# Editing a nanobody against a DUF3127 protein

The starting design is a 118-residue nanobody that sits against the strands and adjoining loops of a DUF3127 domain-containing protein from Bacteroidales.

Target sequence: MEITGIIKKIYPLQEGTSKSTGNKWKSMEFLLETEDRYPQSACLQLMNDNCTRFEIKEGDKVKVQFDLKAREWDNKAYNTLNAWKVDKVQ

Starting binder: QVQLVEYGGGSVQAGGYLRLSCVASGSLLSLYIVGWYRQAPGKERELVASIDRAGSTNYADSVKGRFTISRDNAKNTVYLQMNSLKPEDTAVYYCAAFYVGIPDGDYWGQGTQVTVSS

Predicted complex (target, then binder):
């Protein structure tokens, strides 16, 4: 899936260790806002090496390719937008 | 590294109140689902209250109307206000934080003792 917009906020890097694999993980979330007449927003997640692979900053206009994932916790479902490619536009 | 520390435990008489705090370092709790869990001796750990990233809360039936979970993002802290305490609330209370985007992304504090005497 693909979305284009302006990076409004980049959240601090999160780190931890996966119980299922024992591997350390990194995650960096950012808020993207579309440039439509009625702007929409999405929170996208960069994982592991992608946290450093794409040099993004607030104010960048980007095209993001992402996958949808959902996880259940405490009888509620939560969506994650996993970004795997970020291209600067303009 | 995510690190959670619970504060505010102690001893209190039945009918009393306590406020627990869960303070995080190495993480931004507003990105996590945060829950309070408790474990009494010889019993399984149970969920007491949780708050998700959108602020939606969930409570165990045994504490509804008596306990309130809240989050202060400026202080990177989650609270559990415990009112109308009963001896059955006696347990070690644990703060846990879940990062949804990671399999098994749960992180736990060491716990704080709450003792309610009759």
């Amino acid at each position: 899936m693909e979305i284009t917009g302006i990076i409004k906020k980049i959240y601090p890097l999160q780190e931890g260790t996966s119980k299922s694999t024992g591997n350390k993980w990194k995650s960096m979330e950012f808020l993207l806002e579309t440039e439509d007449r009625y702007p929409q927003s999405a929170c996208l997640q960069l994982m592991n090496d992608n946290c450093t692979r794409f040099e993004i900053k607030e104010g960048d206009k980007v095209k993001v390719q992402f996958d949808l994932k959902a996880r259940e916790w405490d009888n509620k479902a939560y969506n994650t937008l996993n970004a795997w490619k970020v291209d600067k536009v303009q | 590294q995510v690190q959670l520390v619970e504060y505010g435990g102690g001893s209190v008489q039945a009918g009393g109140y306590l406020r627990l705090s869960c303070v995080a370092s190495g993480s931004l709790l507003s990105l996590y689902i945060v829950g309070w869990y408790r474990q009494a001796p010889g019993k399984e750990r149970e969920l007491v209250a949780s708050i998700d990233r959108a602020g939606s809360t969930n409570y165990a039936d045994s504490v509804k109307g008596r306990f309130t979970i809240s989050r202060d993002n400026a202080k990177n802290t989650v609270y559990l206000q415990m009112n109308s305490l009963k001896p059955e609330d006696t347990a070690v209370y644990y703060c846990a934080a879940f990062y949804v985007g990671i399999p098994d992304g749960d992180y736990w504090g060491q716990g704080t003792q709450v003792t309610v005497s009759s």

All structures and binding outcomes here are predicted, not measured. Numbering runs sequentially along each chain rather than by an antibody scheme, and residues belong to the binder unless marked as the target's.

Of the three binding loops, CDR1 lies near target Gln14, CDR2 forms salt bridges with target Glu29 and Lys76, and CDR3 stretches from target Trp25 to target Trp73 and Tyr78.

## Trial 1

Four CDR3 edits come together: Tyr99 to Phe, Gly101 to Gln, Ile102 to Pro and Tyr107 to Arg. Tyr99 hydrogen-bonds to target Ser27 and Glu29 and, like Ile102 and Tyr107, rests against target Trp25. Gly101 makes little contact.

Following these edits, the binder is predicted to bind far more weakly. No reliable pose emerges. Losing the Tyr99 hydroxyl may contribute, but no edit can be singled out.

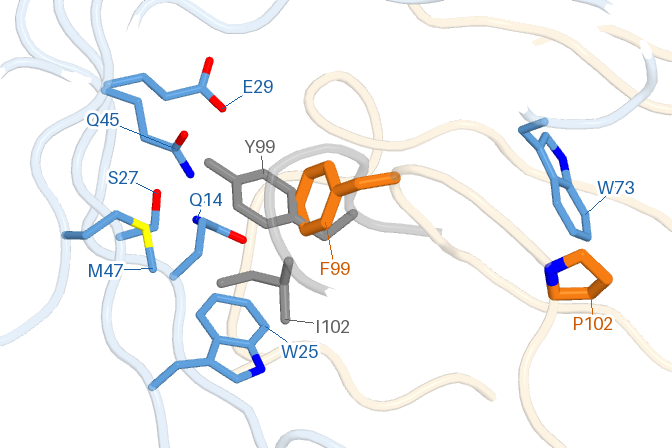
Tyr99 to Phe and Ile102 to Pro, overlaid on the earlier pose near target Trp25, Ser27 and Glu29, with old side chains gray, new ones orange and target residues blue. In every panel, a dashed line is a polar contact in that particular model; the text goes by what most predictions agree on, which may be fewer bonds.

## Trial 2

The starting design now takes Leu28 to Tyr, Phe98 to Tyr, Gly101 to Thr and Tyr107 to Trp. Leu28 touches target Pro12 and Gln14, Phe98 target Trp73, and Tyr107 target Thr17 and Trp25. Gly101 grazes the surface.

The prediction for this set is affinity-neutral, and it is not kept. Thr101 hydrogen-bonds to target Gln45, while the hydrogen bonds from positions 28 and 107 disappear. The new rings preserve much of the packing, so gains and losses may cancel.

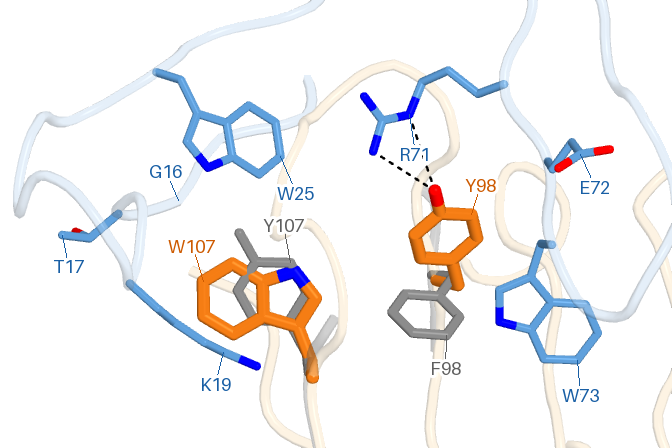
Tyr107 to Trp and Phe98 to Tyr, with target Gly16, Trp25 and Trp73.

## Trial 3

The edits are Asp52 to Trp, Tyr99 to Arg, Ile102 to Ala and Tyr107 to Leu. Asp52, in CDR2, pairs with target Lys76, and the other three surround target Trp25.

The expectation is that this combination greatly weakens binding, and it is dropped. The binder cannot be placed with confidence, plausibly because a salt bridge and considerable packing surface are removed at once.

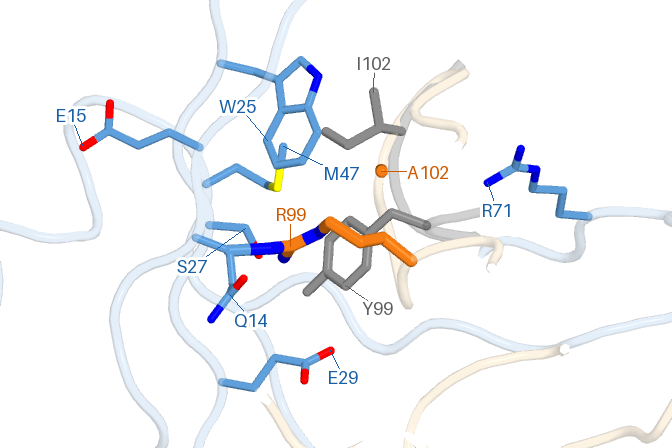
Tyr99 to Arg and Ile102 to Ala, near target Trp25, Glu29 and Met47.

## Trial 4

This trial combines Tyr32 to Lys, Ile33 to Asp, Val100 to Ile and Asp104 to Leu. Tyr32 hydrogen-bonds to target Gln14, and Asp104 to the backbone of target Ser20. Ile33 and Val100 lean on target Tyr78.

With these introduced, predicted affinity falls steeply, so the starting design stays. There is no dependable pose, and thus no contacts to explain the loss.

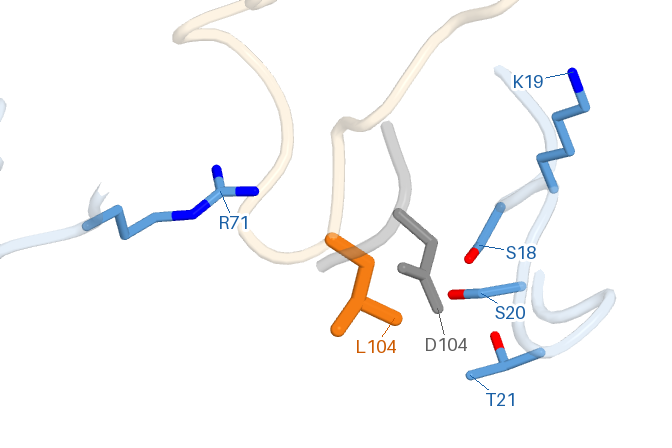
Asp104 to Leu, beside target Ser18, Lys19 and Ser20.

## Trial 5

Ile102 to Val trims one carbon from a CDR3 side chain lying against target Trp25 and Met47.

In the model, this leaves the binder better at binding, and the edit is carried forward. Valine keeps both contacts, and the Gly101 backbone gains a hydrogen bond to target Gln45. The smaller side chain may let the loop settle more comfortably.

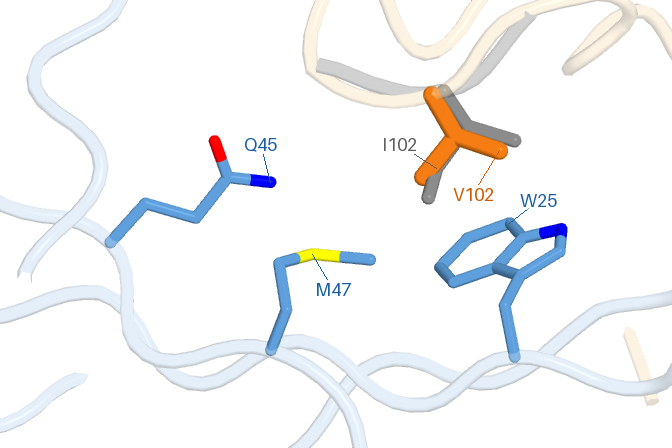
Ile102 to Val, with target Trp25, Gln45 and Met47.

## Trial 6

Tyr99 to Arg is tried alone. The tyrosine lies against target Trp25 and hydrogen-bonds to target Ser27 and Glu29.

Computed target engagement is sharply reduced relative to the best design so far, and no convincing pose is found. Arginine could in principle pair with the glutamate, but its flexible chain probably cannot replace a rigid ring tipped with a hydroxyl. Tyr99 stays.

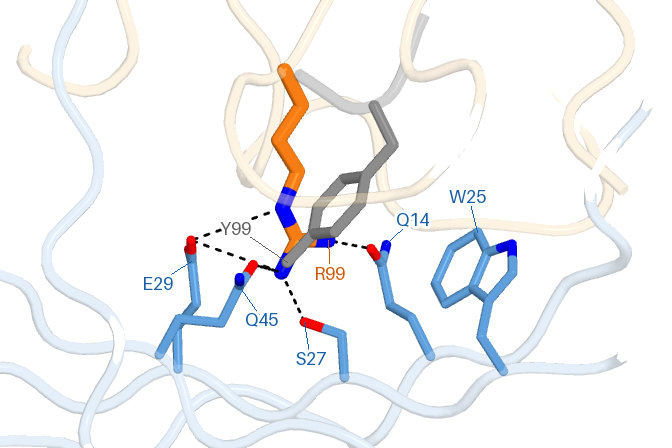
Tyr99 to Arg, among target Trp25, Ser27 and Glu29.

## Trial 7

Asp52 to Gln and Phe98 to Ile alter residues resting on target Tyr78 and Trp73, respectively.

Following these edits, the binder is predicted to bind about as strongly as before, and neither is kept. Both contacts survive, and Gln52 adds a hydrogen bond to target Tyr78, while Asn58 loses one to target Asp74. Position 98 may need hydrophobic bulk more than a ring.

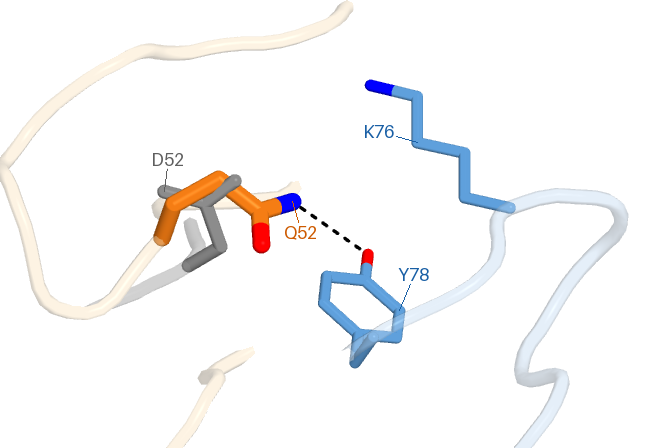
Asp52 to Gln, beside target Lys76 and Tyr78.

## Trial 8

The edits are Val100 to Ile and Tyr107 to Lys. Val100 touches target Tyr78 and bonds through its backbone to target Arg71, while Tyr107 lies on target Trp25.

The pair is predicted to be affinity-enhancing, and both are carried forward. Ile100 nestles among target Arg71, Trp73, Tyr78 and Thr80, and Lys107 hydrogen-bonds to the backbone of target Glu15. Fuller packing, the new bond or both could be responsible.

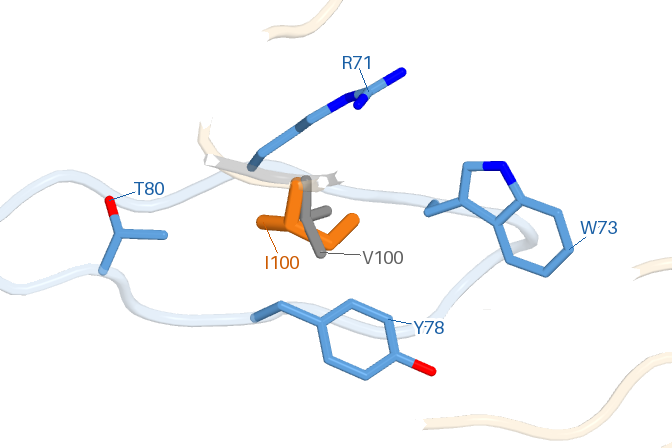
Val100 to Ile, with target Arg71, Trp73, Tyr78 and Thr80.

## Trial 9

In CDR1, Leu28 to Trp accompanies Tyr32 to Phe. Leu28 touches target Pro12, and both its backbone and Tyr32 hydrogen-bond to target Gln14.

The expectation is that these edits weaken binding, so they are set aside. Trp28 only brushes target Gln14, and Phe32 touches it without a hydroxyl to offer. The lost bonds and packing may together account for the decline.

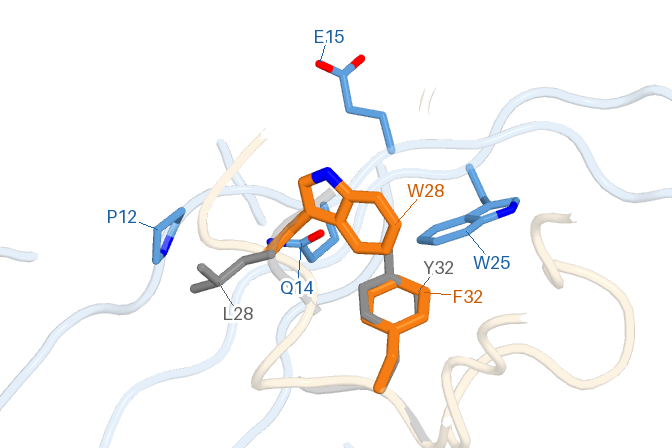
Tyr32 to Phe and Leu28 to Trp, near target Pro12 and Gln14.

## Trial 10

Ile33 to Asn is paired with Gly101 to Gln. Ile33 contacts target Trp73 and Tyr78, whereas Gly101 scarcely reaches target Gln45 and Thr80.

With both introduced, modelled affinity holds steady, and the best design so far is unchanged. Asn33 retains only target Trp73. Gln101 meets target Thr80 and bonds through its backbone to target Gln45 and Arg71, but Pro103 and Asp104 lose backbone bonds, perhaps offsetting this.

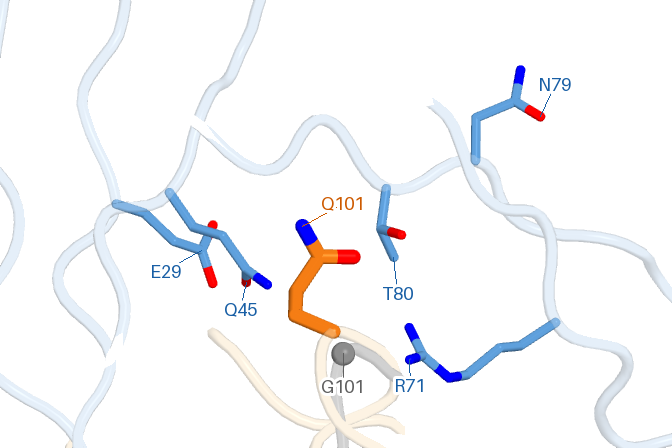
Gly101 to Gln, with target Gln45, Arg71 and Thr80.

## Trial 11

Lys107 to Ser shortens the CDR3 side chain that bonds to the backbone of target Glu15.

In the model, this leaves the binder far worse at binding, and it is discarded. Ser107 has no lasting target contact, and Leu28 and Asp104 lose backbone hydrogen bonds. Serine is probably too short to span the gap.

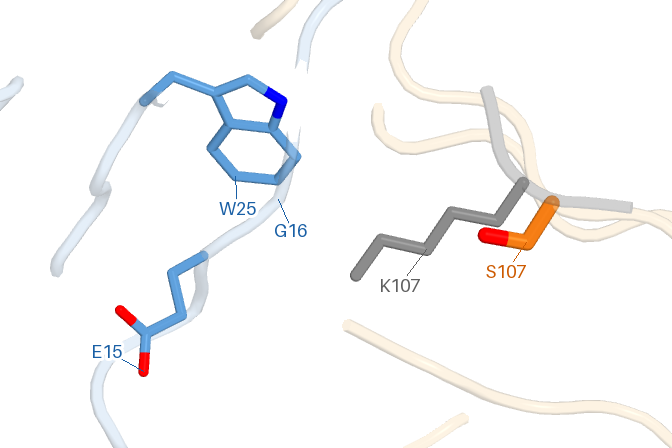
Lys107 to Ser, near target Glu15, Gly16 and Trp25.

## Trial 12

Tyr99 to Trp enlarges the ring that sits among target Gln14, Trp25, Ser27 and Glu29.

Predicted engagement is greatly reduced relative to the best design so far, so tyrosine remains. Tryptophan touches the same residues and still bonds to target Ser27, but not to target Glu29. Ile100 also parts from target Trp73. The site seems to depend on tyrosine's particular size and hydroxyl.

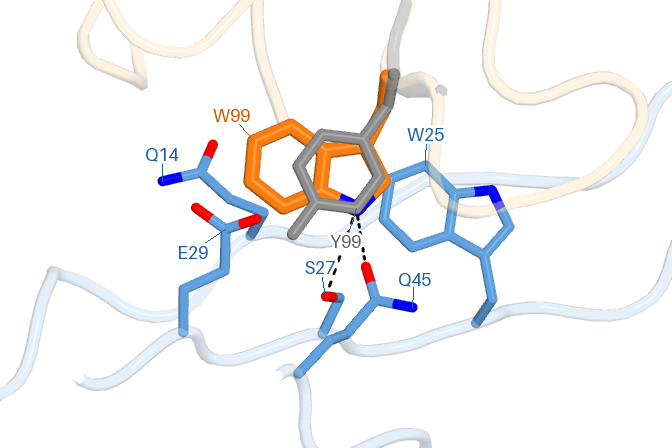
Tyr99 to Trp, among target Gln14, Trp25, Ser27 and Glu29.

## Trial 13

Gly101 to Ser and Val102 to Glu change neighbors in CDR3. Gly101 skims target Gln45 and Thr80, and Val102 rests on target Trp25.

Following these edits, the binder is expected to bind much more weakly, and neither is kept. Ser101 gains hydrogen bonds to target Ser27 and Gln45, but Leu28 and Asp52 each lose one. Glu102 puts a charge against target Trp25, which may be costly, though its effect is not isolated.

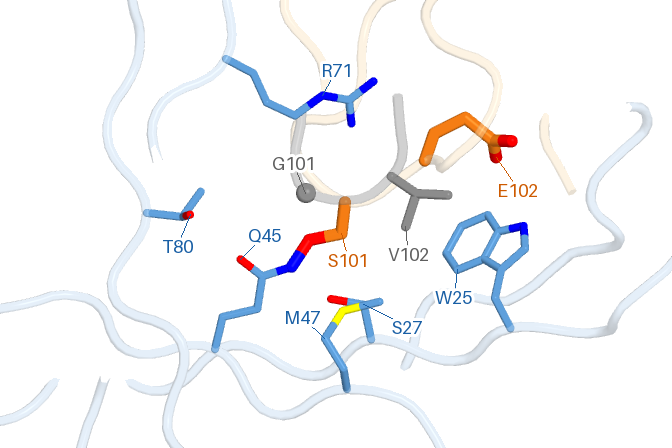
Gly101 to Ser and Val102 to Glu, with target Trp25, Ser27, Gln45 and Met47.

## Trial 14

Gly101 to Gln is now made alone, at the glycine's glancing contact with target Gln45 and Thr80.

The edit is computed to be affinity-neutral and is not retained. As in trial 10, backbone bonds form to target Gln45 and Arg71 while Pro103 and Asp104 lose theirs, suggesting an even trade.

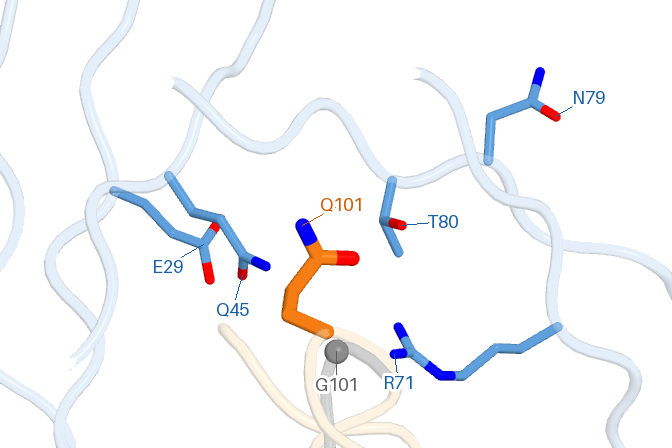
Gly101 to Gln, beside target Gln45, Arg71 and Thr80.

## Trial 15

The edits are Leu31 to Met, Ile33 to Asn, Gly101 to Gln and Lys107 to Phe. Leu31 touches target Tyr11 and Gln14, and Ile33 target Trp73 and Tyr78. Gly101 has little contact, and Lys107 bonds to target Glu15.

The prediction is that this set strengthens binding, and all four are carried forward. Met31 keeps leucine's partners, Asn33 touches target Trp73, Gln101 hydrogen-bonds to target Gln45 and Thr80, and Phe107 covers target Gly16 and Trp25. Since Asn33 with Gln101 was neutral in trial 10, Met31 or Phe107 probably matters, perhaps in concert with the others.

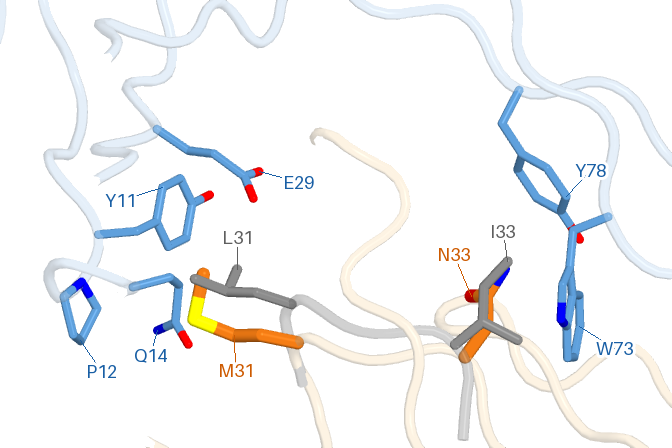
Leu31 to Met and Ile33 to Asn, with target Tyr11, Gln14, Trp73 and Tyr78.

## Trial 16

Phe98 to Pro comes with Gln101 to Gly. Phe98 lies against target Trp73, and Gln101 bonds to target Gln45 and Thr80.

With these introduced, predicted affinity falls sharply, and both are dropped. Pro98 still touches target Trp73, but the bond to target Thr80 disappears, and framework Arg45 nears the like-charged target Lys19. Glycine served at 101 in earlier designs, so proline distorting the loop is a plausible but unproven cause.

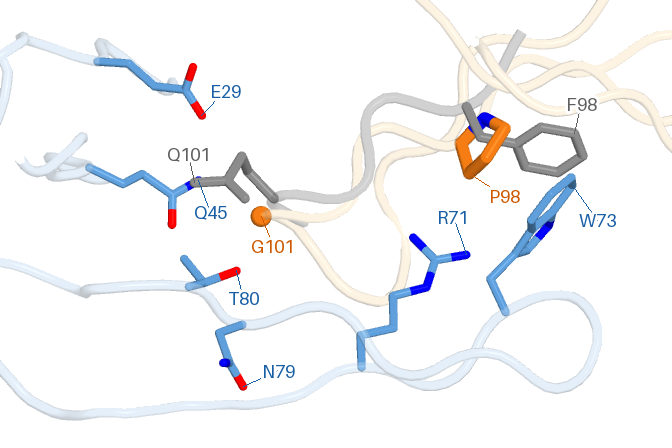
Gln101 to Gly and Phe98 to Pro, near target Gln45, Trp73 and Thr80.

## The final design and what the target favors

The overall best comes from trial 15. It carries Met31, Asn33, Ile100, Gln101, Val102 and Phe107, has a confidently modelled interface, and is predicted to bind far better than the starting design.

Final binder: QVQLVEYGGGSVQAGGYLRLSCVASGSLLSMYNVGWYRQAPGKERELVASIDRAGSTNYADSVKGRFTISRDNAKNTVYLQMNSLKPEDTAVYYCAAFYIQVPDGDFWGQGTQVTVSS

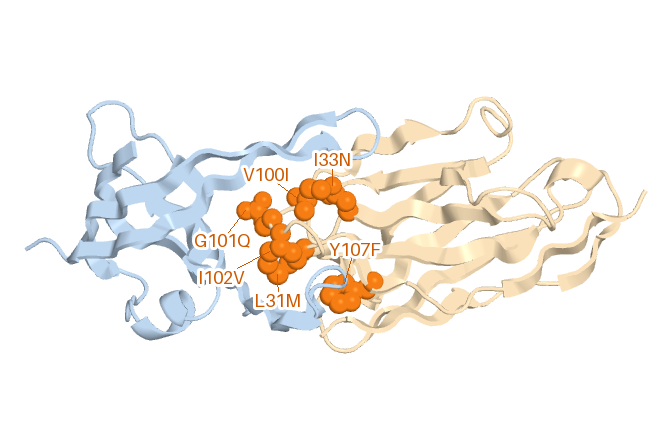
The whole final complex, with the target pale blue, the binder pale orange and side chains that differ from the start as orange spheres.

The predictions favor an interface centered on CDR3, with tyrosine at 99 bonding to target Ser27 and Glu29. Around it they favor hydrophobic packing: isoleucine at 100 against target Trp73 and Tyr78, compact valine at 102 against target Trp25 and Met47, and a sizeable side chain at 98. Position 107 appears to need reach, whether from an aromatic ring or from lysine, while 101 accepts glycine or glutamine. In support, Tyr32 bonds to target Gln14, and polar CDR2 residues engage target Glu29, Asp74 and Lys76.

The predictions most clearly disfavor arginine or tryptophan at 99 and serine at 107. With less certainty, because the edits came in groups, they also argue against proline at 98 or 102, a negative charge at 102, and replacing Tyr32.